Target, an Hpt domain-containing protein from Hyphomicrobiales: MSAVSQQHFVSHPEPVTSLVFDEDHFARQTFGDFGLQQEIIALFLAQVDDARKALAAPMTTTAWRFMTHTLKGSAGAVGALRLAELAAGWELAGSPKDADMRLAILQQFESETAAFAAAARLYRN

Starting binder: EEEEEEEEEEEELVEEIEEFLRDMESGLVDDFDAFIKRLAKLRRAARDAGDDEEARKLVERLEDQLRKFFWRPVR

This is the structural model for those sequences.
């Protein structure tokens, strides 16, 4: 075993930016403005809910690209890094081919959304 | 003199906010990270400017645009 291999993750592990909520990033981007932070979190969670509802039915390629691109940007901006990674992967993969794939995506989305909402609880309401 | 400097700073803030509003309204801005950072910076500047009602109203317009970035994903 070499010292170089000890510095690298084995077989493509999760990146270090796989935080549920990068609160330091969010604080830097908002300059600690709590009122703005609350408004942004409320808007993001509403967008996430709209995306969840949209995933309940098949989507056109155009609708899929818009939703995933928008979600990737907004999730990244608020520090929801896992959701941002999901959206980025979905954007690259294209719309789900069948209902089973769409259901799997929806279940993963709901799980990660719940994790983010819990982590961001201080900024809710 | 101090009055002129303060008025010039307020004019620069108003111009900066108006430029940002034009960028938003033209639909060219889709970078949430840059938008949030710029909005937060301008909110702080408007608050520090004190009695500049015009800057405050412009910041409120920017906050209204925030909703467009998050609201109504494609169905």
């Amino acid at each position: 075993m070499s010292a170089v291999s000890q510095q690298h993750f084995v077989s493509h592990p999760e990146p270090v930016t796989s935080l549920v909520f990068d609160e330091d990033h969010f604080a830097r981007q908002t300059f600690g403005d709590f009122g703005l932070q609350q408004e942004i979190i409320a808007l993001f969670l509403a967008q996430v809910d709209d995306a969840r509802k949209a995933l309940a039915a098949p989507m056109t390629t155009t609708a899929w690209r818009f939703m995933t691109h928008t979600l990737k940007g907004s999730a990244g901006a608020v520090g929801a890094l896992r959701l941002a990674e999901l959206a980025a992967g979905w954007e690259l993969a294209g719309s789900p081919k069948d209902a089973d794939m769409r259901l799997a995506i929806l279940q993963q989305f709901e799980s990660e959304t719940a994790a983010f909402a819990a982590a961001a609880r201080l900024y809710r309401n | 003199e101090e009055e002129e400097e303060e008025e010039e700073e307020e004019e620069e803030l108003v111009e900066e906010i108006e430029e940002f509003l034009r960028d938003m309204e033209s639909g060219l801005v889709d970078d949430f990270d840059a938008f949030i950072k710029r909005l937060a910076k301008l909110r702080r500047a408007a608050r520090d400017a004190g009695d500049d009602e015009e800057a405050r109203k412009l910041v409120e317009r920017l906050e209204d645009q925030l909703r467009k970035f998050f609201w109504r994903p494609v169905r």

All structures and binding outcomes here are computed predictions, not measurements.

## Round 1

Q: Does changing the binder's isoleucine 36 to aspartate, lysine 41 to leucine and arginine 43 to glutamine improve attachment over the baseline, the best design so far?

A: No, it is predicted to attach far less well, with no reliable pose. In the binder's second helix, Ile36 rested against target Gln29 and Ile40, Lys41 touched target Phe31, and Arg43 formed a salt bridge with target Asp33. Burying a charge at 36 could be costly, but the three effects cannot be separated.

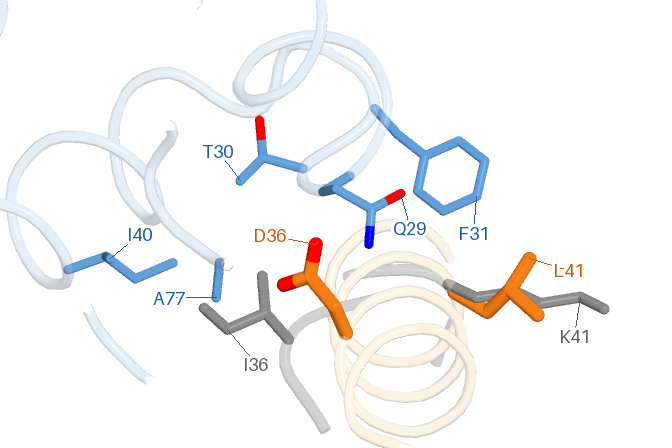
Binder Asp36 and Leu41 overlaid on the earlier pose near target Gln29, Phe31 and Ile40, with old side chains gray, new ones orange and target residues blue. Here and below, any dashes link polar atoms that lie close in one sampled model; only those that persist from model to model count as bonds in the text.

## Round 2

Q: What is the binding consequence of isoleucine 36 to aspartate, arginine 44 to glutamine and arginine 72 to glutamate?

A: Greatly reduced binding is predicted, again without a dependable pose. Binder Arg44 donated a hydrogen bond to the backbone of target Phe31, while Arg72 had no lasting contact. The recurring Asp36 is a suspect, since a carboxylate poorly suits the nonpolar target Ile40.

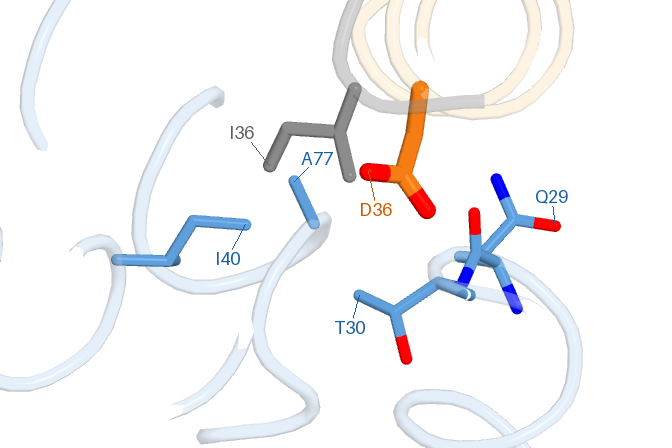
Binder Asp36 overlaid on the earlier pose near target Gln29 and Ile40.

## Round 3

Q: What happens to binding with arginine 43 to alanine and arginine 47 to leucine?

A: Predicted binding deteriorates sharply, and the binder's placement becomes uncertain. Both arginines, a helical turn apart, paired with target Asp33, and Arg43 also lay against target Leu36. Neither replacement can complement that negative charge, which may explain the loss.

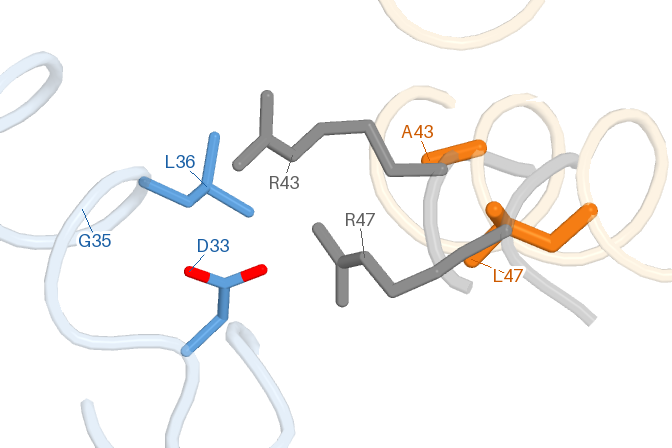
Binder Ala43 and Leu47 beside target Asp33 and Leu36.

## Round 4

Q: Would isoleucine 36 to methionine with phenylalanine 69 to tyrosine make a stronger or weaker binder?

A: Weaker, by prediction, with no trustworthy pose. Binder Phe69, in the third helix, had no regular target contact. Methionine keeps position 36 nonpolar but is longer and unbranched, so shape may matter against target Gln29 and Ile40, though Tyr69 could also be responsible.

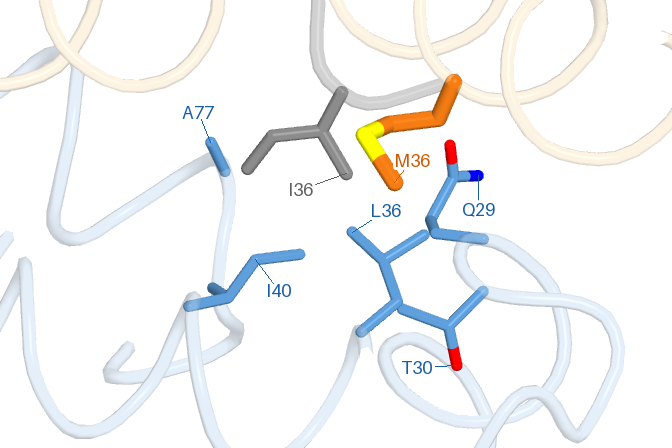
Binder Met36 near target Gln29, Thr30 and Ile40.

## Round 5

Q: Is a variant with phenylalanine 32 to tyrosine and arginine 72 to tyrosine likely to gain or lose affinity?

A: Likely neither; predicted affinity holds, and the baseline stays. Binder Tyr32 keeps phenylalanine's contacts with target Gly73 and Ser74 but loses Thr70, and the added hydroxyl finds no hydrogen-bond partner on the target. Binder position 72 still makes no stable contact.

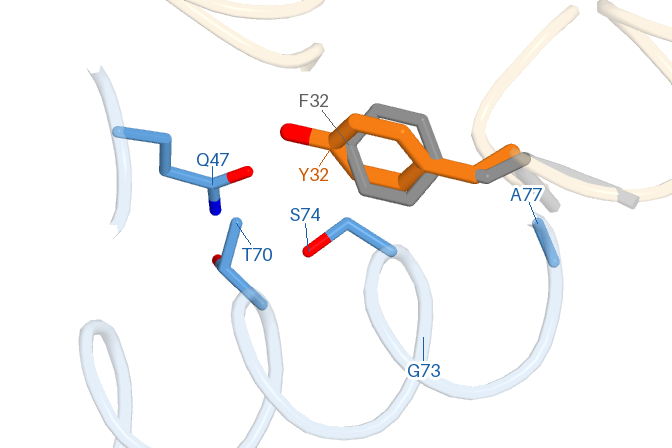
Binder Tyr32 near target Thr70, Gly73 and Ser74.

## Round 6

Q: After glutamate 1 to methionine and phenylalanine 32 to leucine, does the binder attach better than before?

A: Yes, it is predicted to attach better, and this becomes the baseline. Binder Leu32 keeps target Ser74 and trades Thr70 and Gly73 for Ala77. A compact nonpolar side chain may fit these small helix residues better than a ring. Binder position 1 stays clear of the target, making Leu32 the likelier, though unproven, cause.

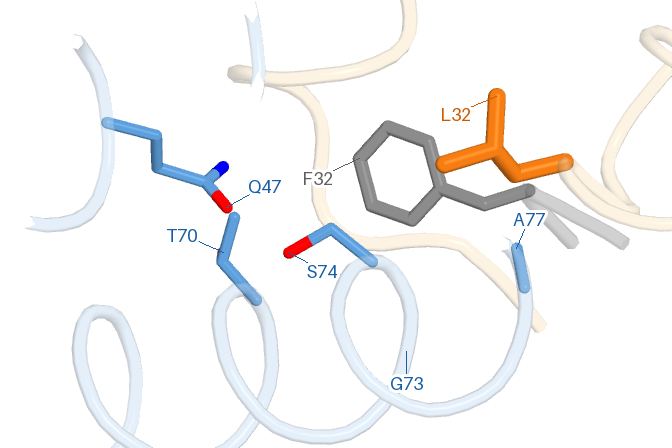
Binder Leu32 near target Ser74 and Ala77.

## Round 7

Q: How would you summarise the effect of leucine 39 to methionine and phenylalanine 70 to histidine?

A: Much reduced binding is predicted, with no convincing pose. Binder Leu39 touched target Leu36, while Phe70, in the binder's closing loop, nestled among target Ile40, Leu43, Phe44, Ser74 and Val78. A smaller, polar histidine probably suits that largely hydrophobic patch poorly, although Met39 may contribute.

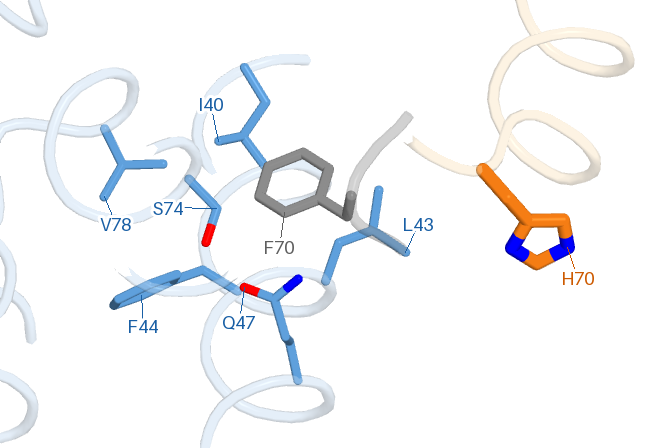
Binder His70 overlaid on the earlier pose near target Ile40, Leu43, Phe44 and Val78.

## Round 8

Q: What happens when the binder carries arginine 43 to tryptophan and arginine 44 to proline?

A: Predicted binding stays level, so neither is kept. Binder Trp43 gives up the salt bridge to target Asp33 but still covers target Leu36. Binder Pro44 loses target Phe31 and only grazes Asp33. Tryptophan's broad face may compensate, with Arg47 still available for charge pairing. The contacts do not explain why a helix-disrupting proline is tolerated.

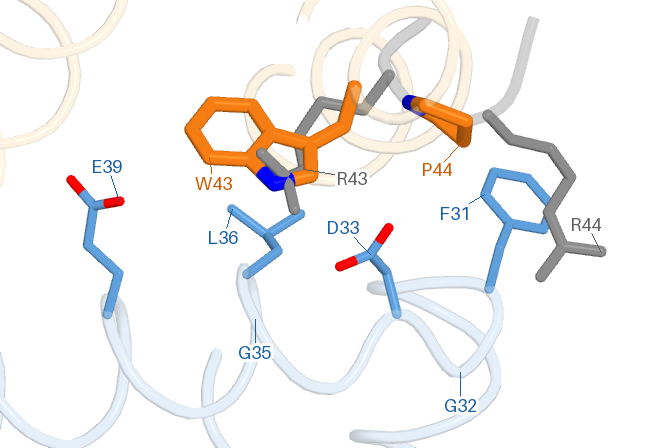
Binder Trp43 and Pro44 near target Phe31, Asp33 and Leu36.

## Round 9

Q: With isoleucine 36 to valine, leucine 39 to isoleucine and arginine 47 to leucine, would you call the binder stronger or weaker?

A: Far weaker in the prediction, which yields no reliable pose. Valine shortens the side chain facing target Gln29 and Ile40, isoleucine reshapes the one facing target Leu36, and leucine cannot pair with target Asp33. Even conservative swaps may disturb a close fit, but none is tested alone.

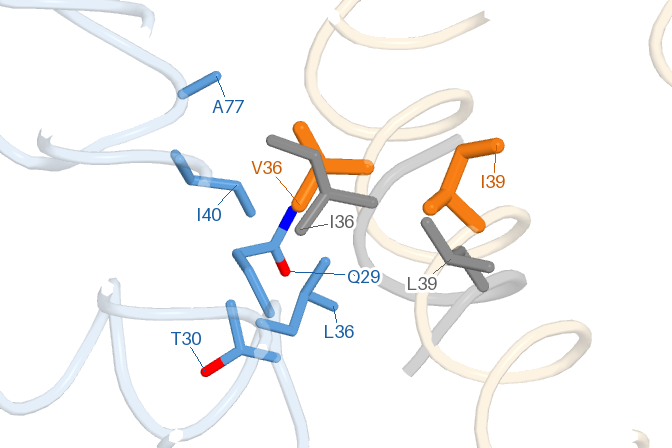
Binder Val36 and Ile39 near target Gln29, Leu36 and Ile40.

## Round 10

Q: Should aspartate 33 to serine with alanine 45 to arginine gain or lose affinity?

A: It is predicted to gain affinity and becomes the baseline. Binder Ser33 retains aspartate's side-chain and backbone hydrogen bonds to target Gln29, while dropping target His25 and Ala77. A neutral hydroxyl may bond at a lower cost in shed water. Binder Arg45 forms no persistent contact but could help indirectly.

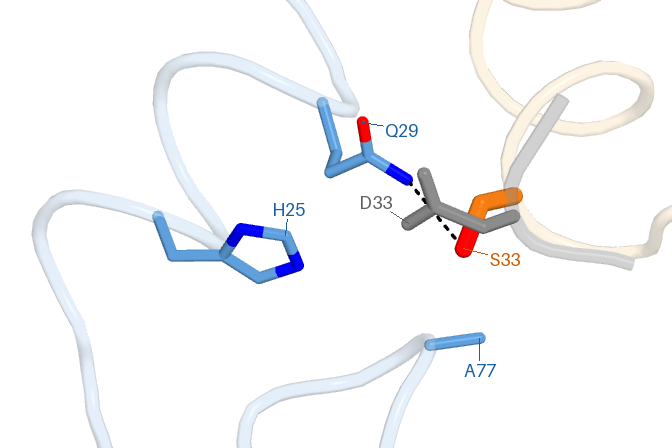
Binder Ser33 near target His25, Gln29 and Ala77.

## Round 11

Q: Does the binder attach better after leucine 39 to valine and arginine 43 to leucine?

A: No, predicted attachment is far poorer, and the pose is uncertain. Both original residues leaned on target Leu36, and binder Arg43 also paired with target Asp33. Round 8 tolerated losing that salt bridge, so shrinking both side chains around Leu36 may be the greater problem.

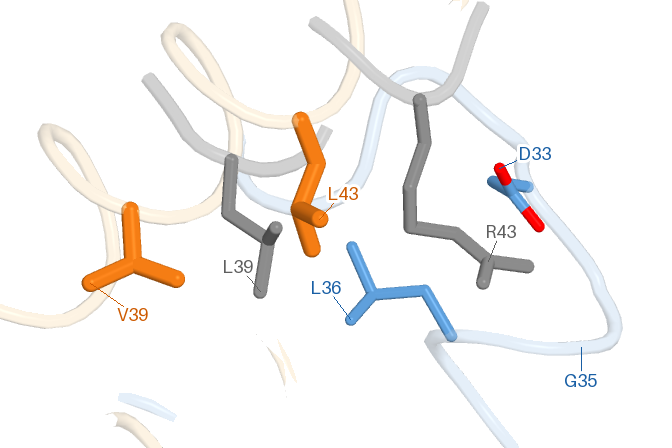
Binder Val39 and Leu43 near target Asp33 and Leu36.

## Round 12

Q: What is the consequence of arginine 47 to asparagine, arginine 67 to tyrosine and valine 74 to leucine?

A: Predicted binding is essentially unaltered, and the baseline stands. Binder Asn47 lets go of target Asp33, against which binder Arg43 now packs. Binder Tyr67 loses a salt bridge to target Glu39 but keeps target Leu43, and binder Leu74 replaces a backbone hydrogen bond to target His69 with packing. These two salt bridges appear dispensable in this combination.

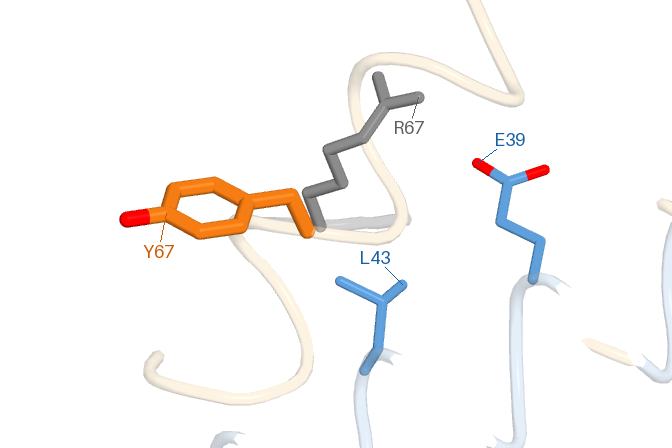
Binder Tyr67 near target Glu39 and Leu43.

## Round 13

Q: What becomes of binding with arginine 43 to histidine and arginine 44 to valine?

A: It is predicted to deteriorate greatly. Binder His43 reaches target Asp33 with a hydrogen bond instead of a salt bridge, and Val44 loses target Phe31. Neither His43 nor binder Leu39 now touches target Leu36. Since Trp43 preserved that packing in round 8, uncovering Leu36 is a plausible contributor.

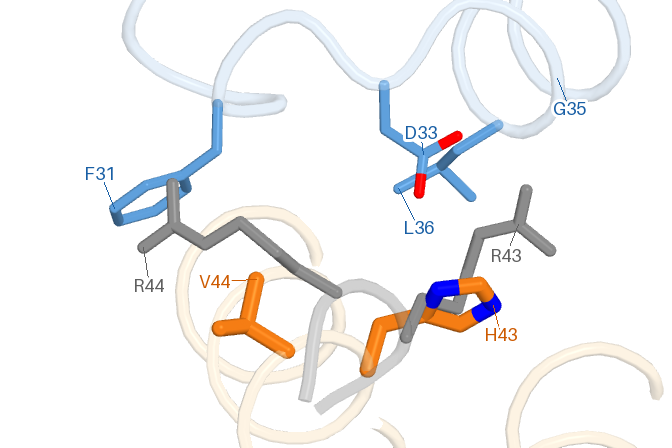
Binder His43 and Val44 near target Phe31, Asp33 and Leu36.

## Round 14

Q: Would alanine 40 to valine with glutamate 63 to leucine give a stronger or weaker binder?

A: Much weaker, as modelled. Binder Val40 adds target Leu36 to alanine's contacts with Thr30 and Phe31. Binder Leu63 removes a negative charge near target Glu39 but only brushes the surface. Both changes look helpful, yet binder Lys37 loses target Phe31 and the closing loop's contacts shift. Valine may be too bulky here, though the contacts do not settle it.

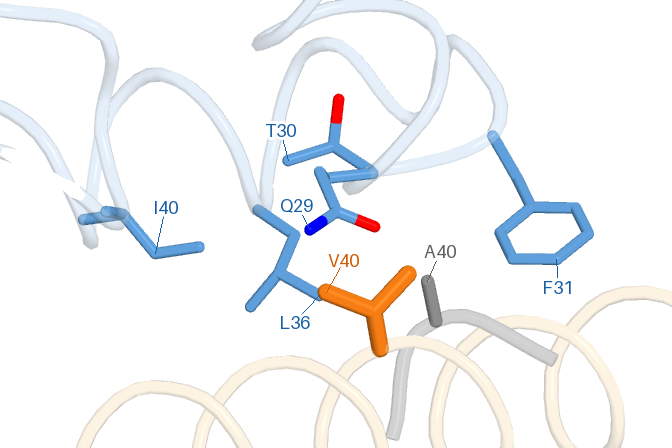
Binder Val40 near target Thr30, Phe31 and Leu36.

## Round 15

Q: Is affinity likely to rise or fall with alanine 40 to serine, leucine 42 to tyrosine and leucine 62 to alanine?

A: It is predicted to rise, and all three enter the baseline. Binder Ser40, still small, stays against target Thr30 and Phe31. Positions 42 and 62 make no sustained target contact but might alter how the binder's helices sit together. Binder Trp71 gains target Ala51 and takes over from Phe70 a backbone hydrogen bond to target Gln47, while binder Leu39 leaves target Leu36. No single substitution can be credited.

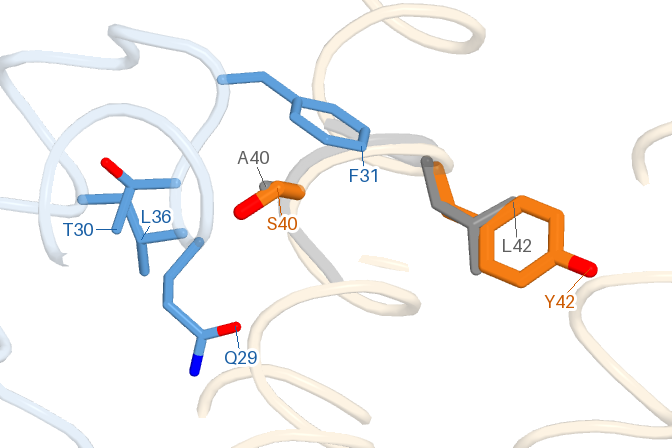
Binder Ser40 and Tyr42, shown with target Thr30, Phe31 and Leu36.

## Round 16

Q: Do phenylalanine 70 to isoleucine and tryptophan 71 to leucine improve attachment?

A: No, attachment is predicted to be far worse, with no credible pose. Binder Phe70 lay against target Leu43, Phe44, Gln47 and Ser74, while Trp71 spanned target Gln47, Asp50, Ala51, Ala54, Phe66, Met67 and Thr70. The replacements remain hydrophobic but probably cannot fill the space the rings did.

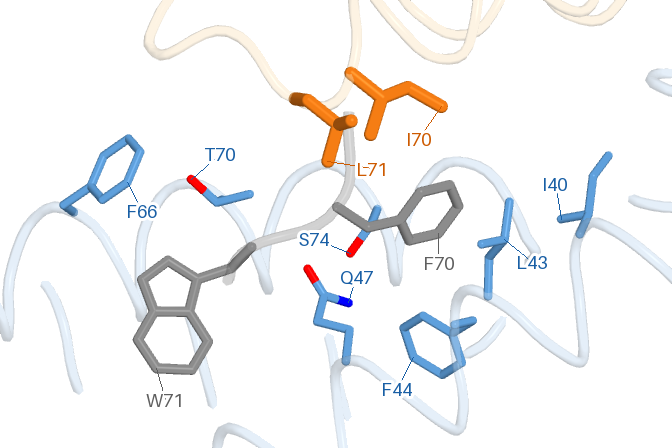
Binder Ile70 and Leu71 overlaid on the earlier pose near target Leu43, Phe44, Gln47 and Phe66.

## Round 17

Q: What do leucine 32 to alanine, lysine 37 to arginine and tryptophan 71 to tyrosine mean for binding?

A: Greatly reduced binding is predicted, so the baseline stays. Binder Ala32 only skims target Gly73 and Ala77, and Arg37 loosens lysine's contact with target Gln29. Binder Tyr71 gains a hydrogen bond to target Asp50 but loses Ala51, Ala54, Phe66, Met67 and Thr70. The new bond apparently cannot repay the combined loss of packing.

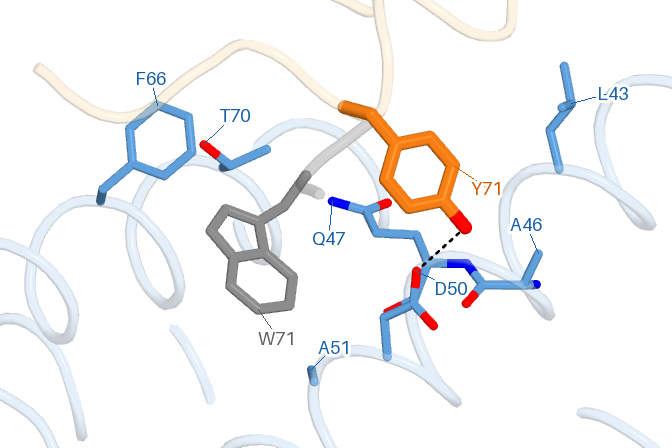
Binder Tyr71 near target Gln47, Asp50 and Phe66.

## What the target wants

The best design, from round 15, has a confidently modelled interface and is predicted to bind far better than the start: MEEEEEEEEEEELVEEIEEFLRDMESGLVDDLSAFIKRLSKYRRRARDAGDDEEARKLVERAEDQLRKFFWRPVR

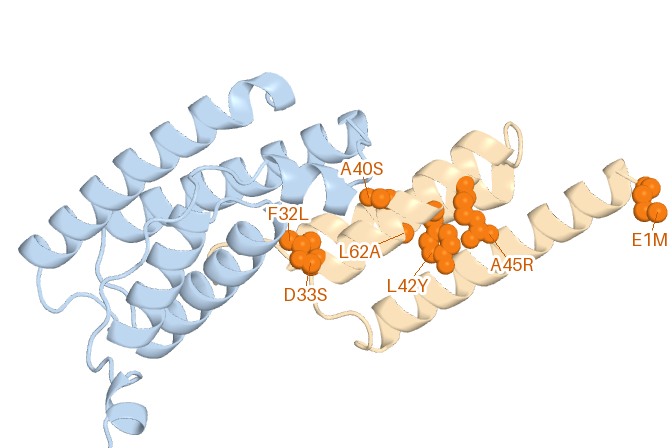
The final complex, with the target pale blue, the binder pale orange and side chains that differ from the start as orange spheres.

It carries Met1, Leu32, Ser33, Ser40, Tyr42, Arg45 and Ala62. Because substitutions came in groups, each positional preference is an inference.

The predictions favor large aromatics in the binder's closing loop: Phe70 against target Leu43 and Phe44, and Trp71 reaching from target Gln47 to Phe66 and Met67. Along the second helix, they favor medium-sized nonpolar residues, with Leu32 against target Ser74 and Ala77 and Ile36 against target Gln29, Thr30 and Ile40. They also favor a small hydrogen-bonding residue at binder position 33 for target Gln29, and a small one at 40 beside target Thr30 and Phe31. Binder Arg43 both covers target Leu36 and pairs with target Asp33, although tryptophan is tolerated there.

The predictions disfavor variants that shrink the loop aromatics, replace Ile36 or Leu39, put valine at 40, or strip both arginines facing target Asp33. Preserving close packing appears to matter more than keeping any one salt bridge.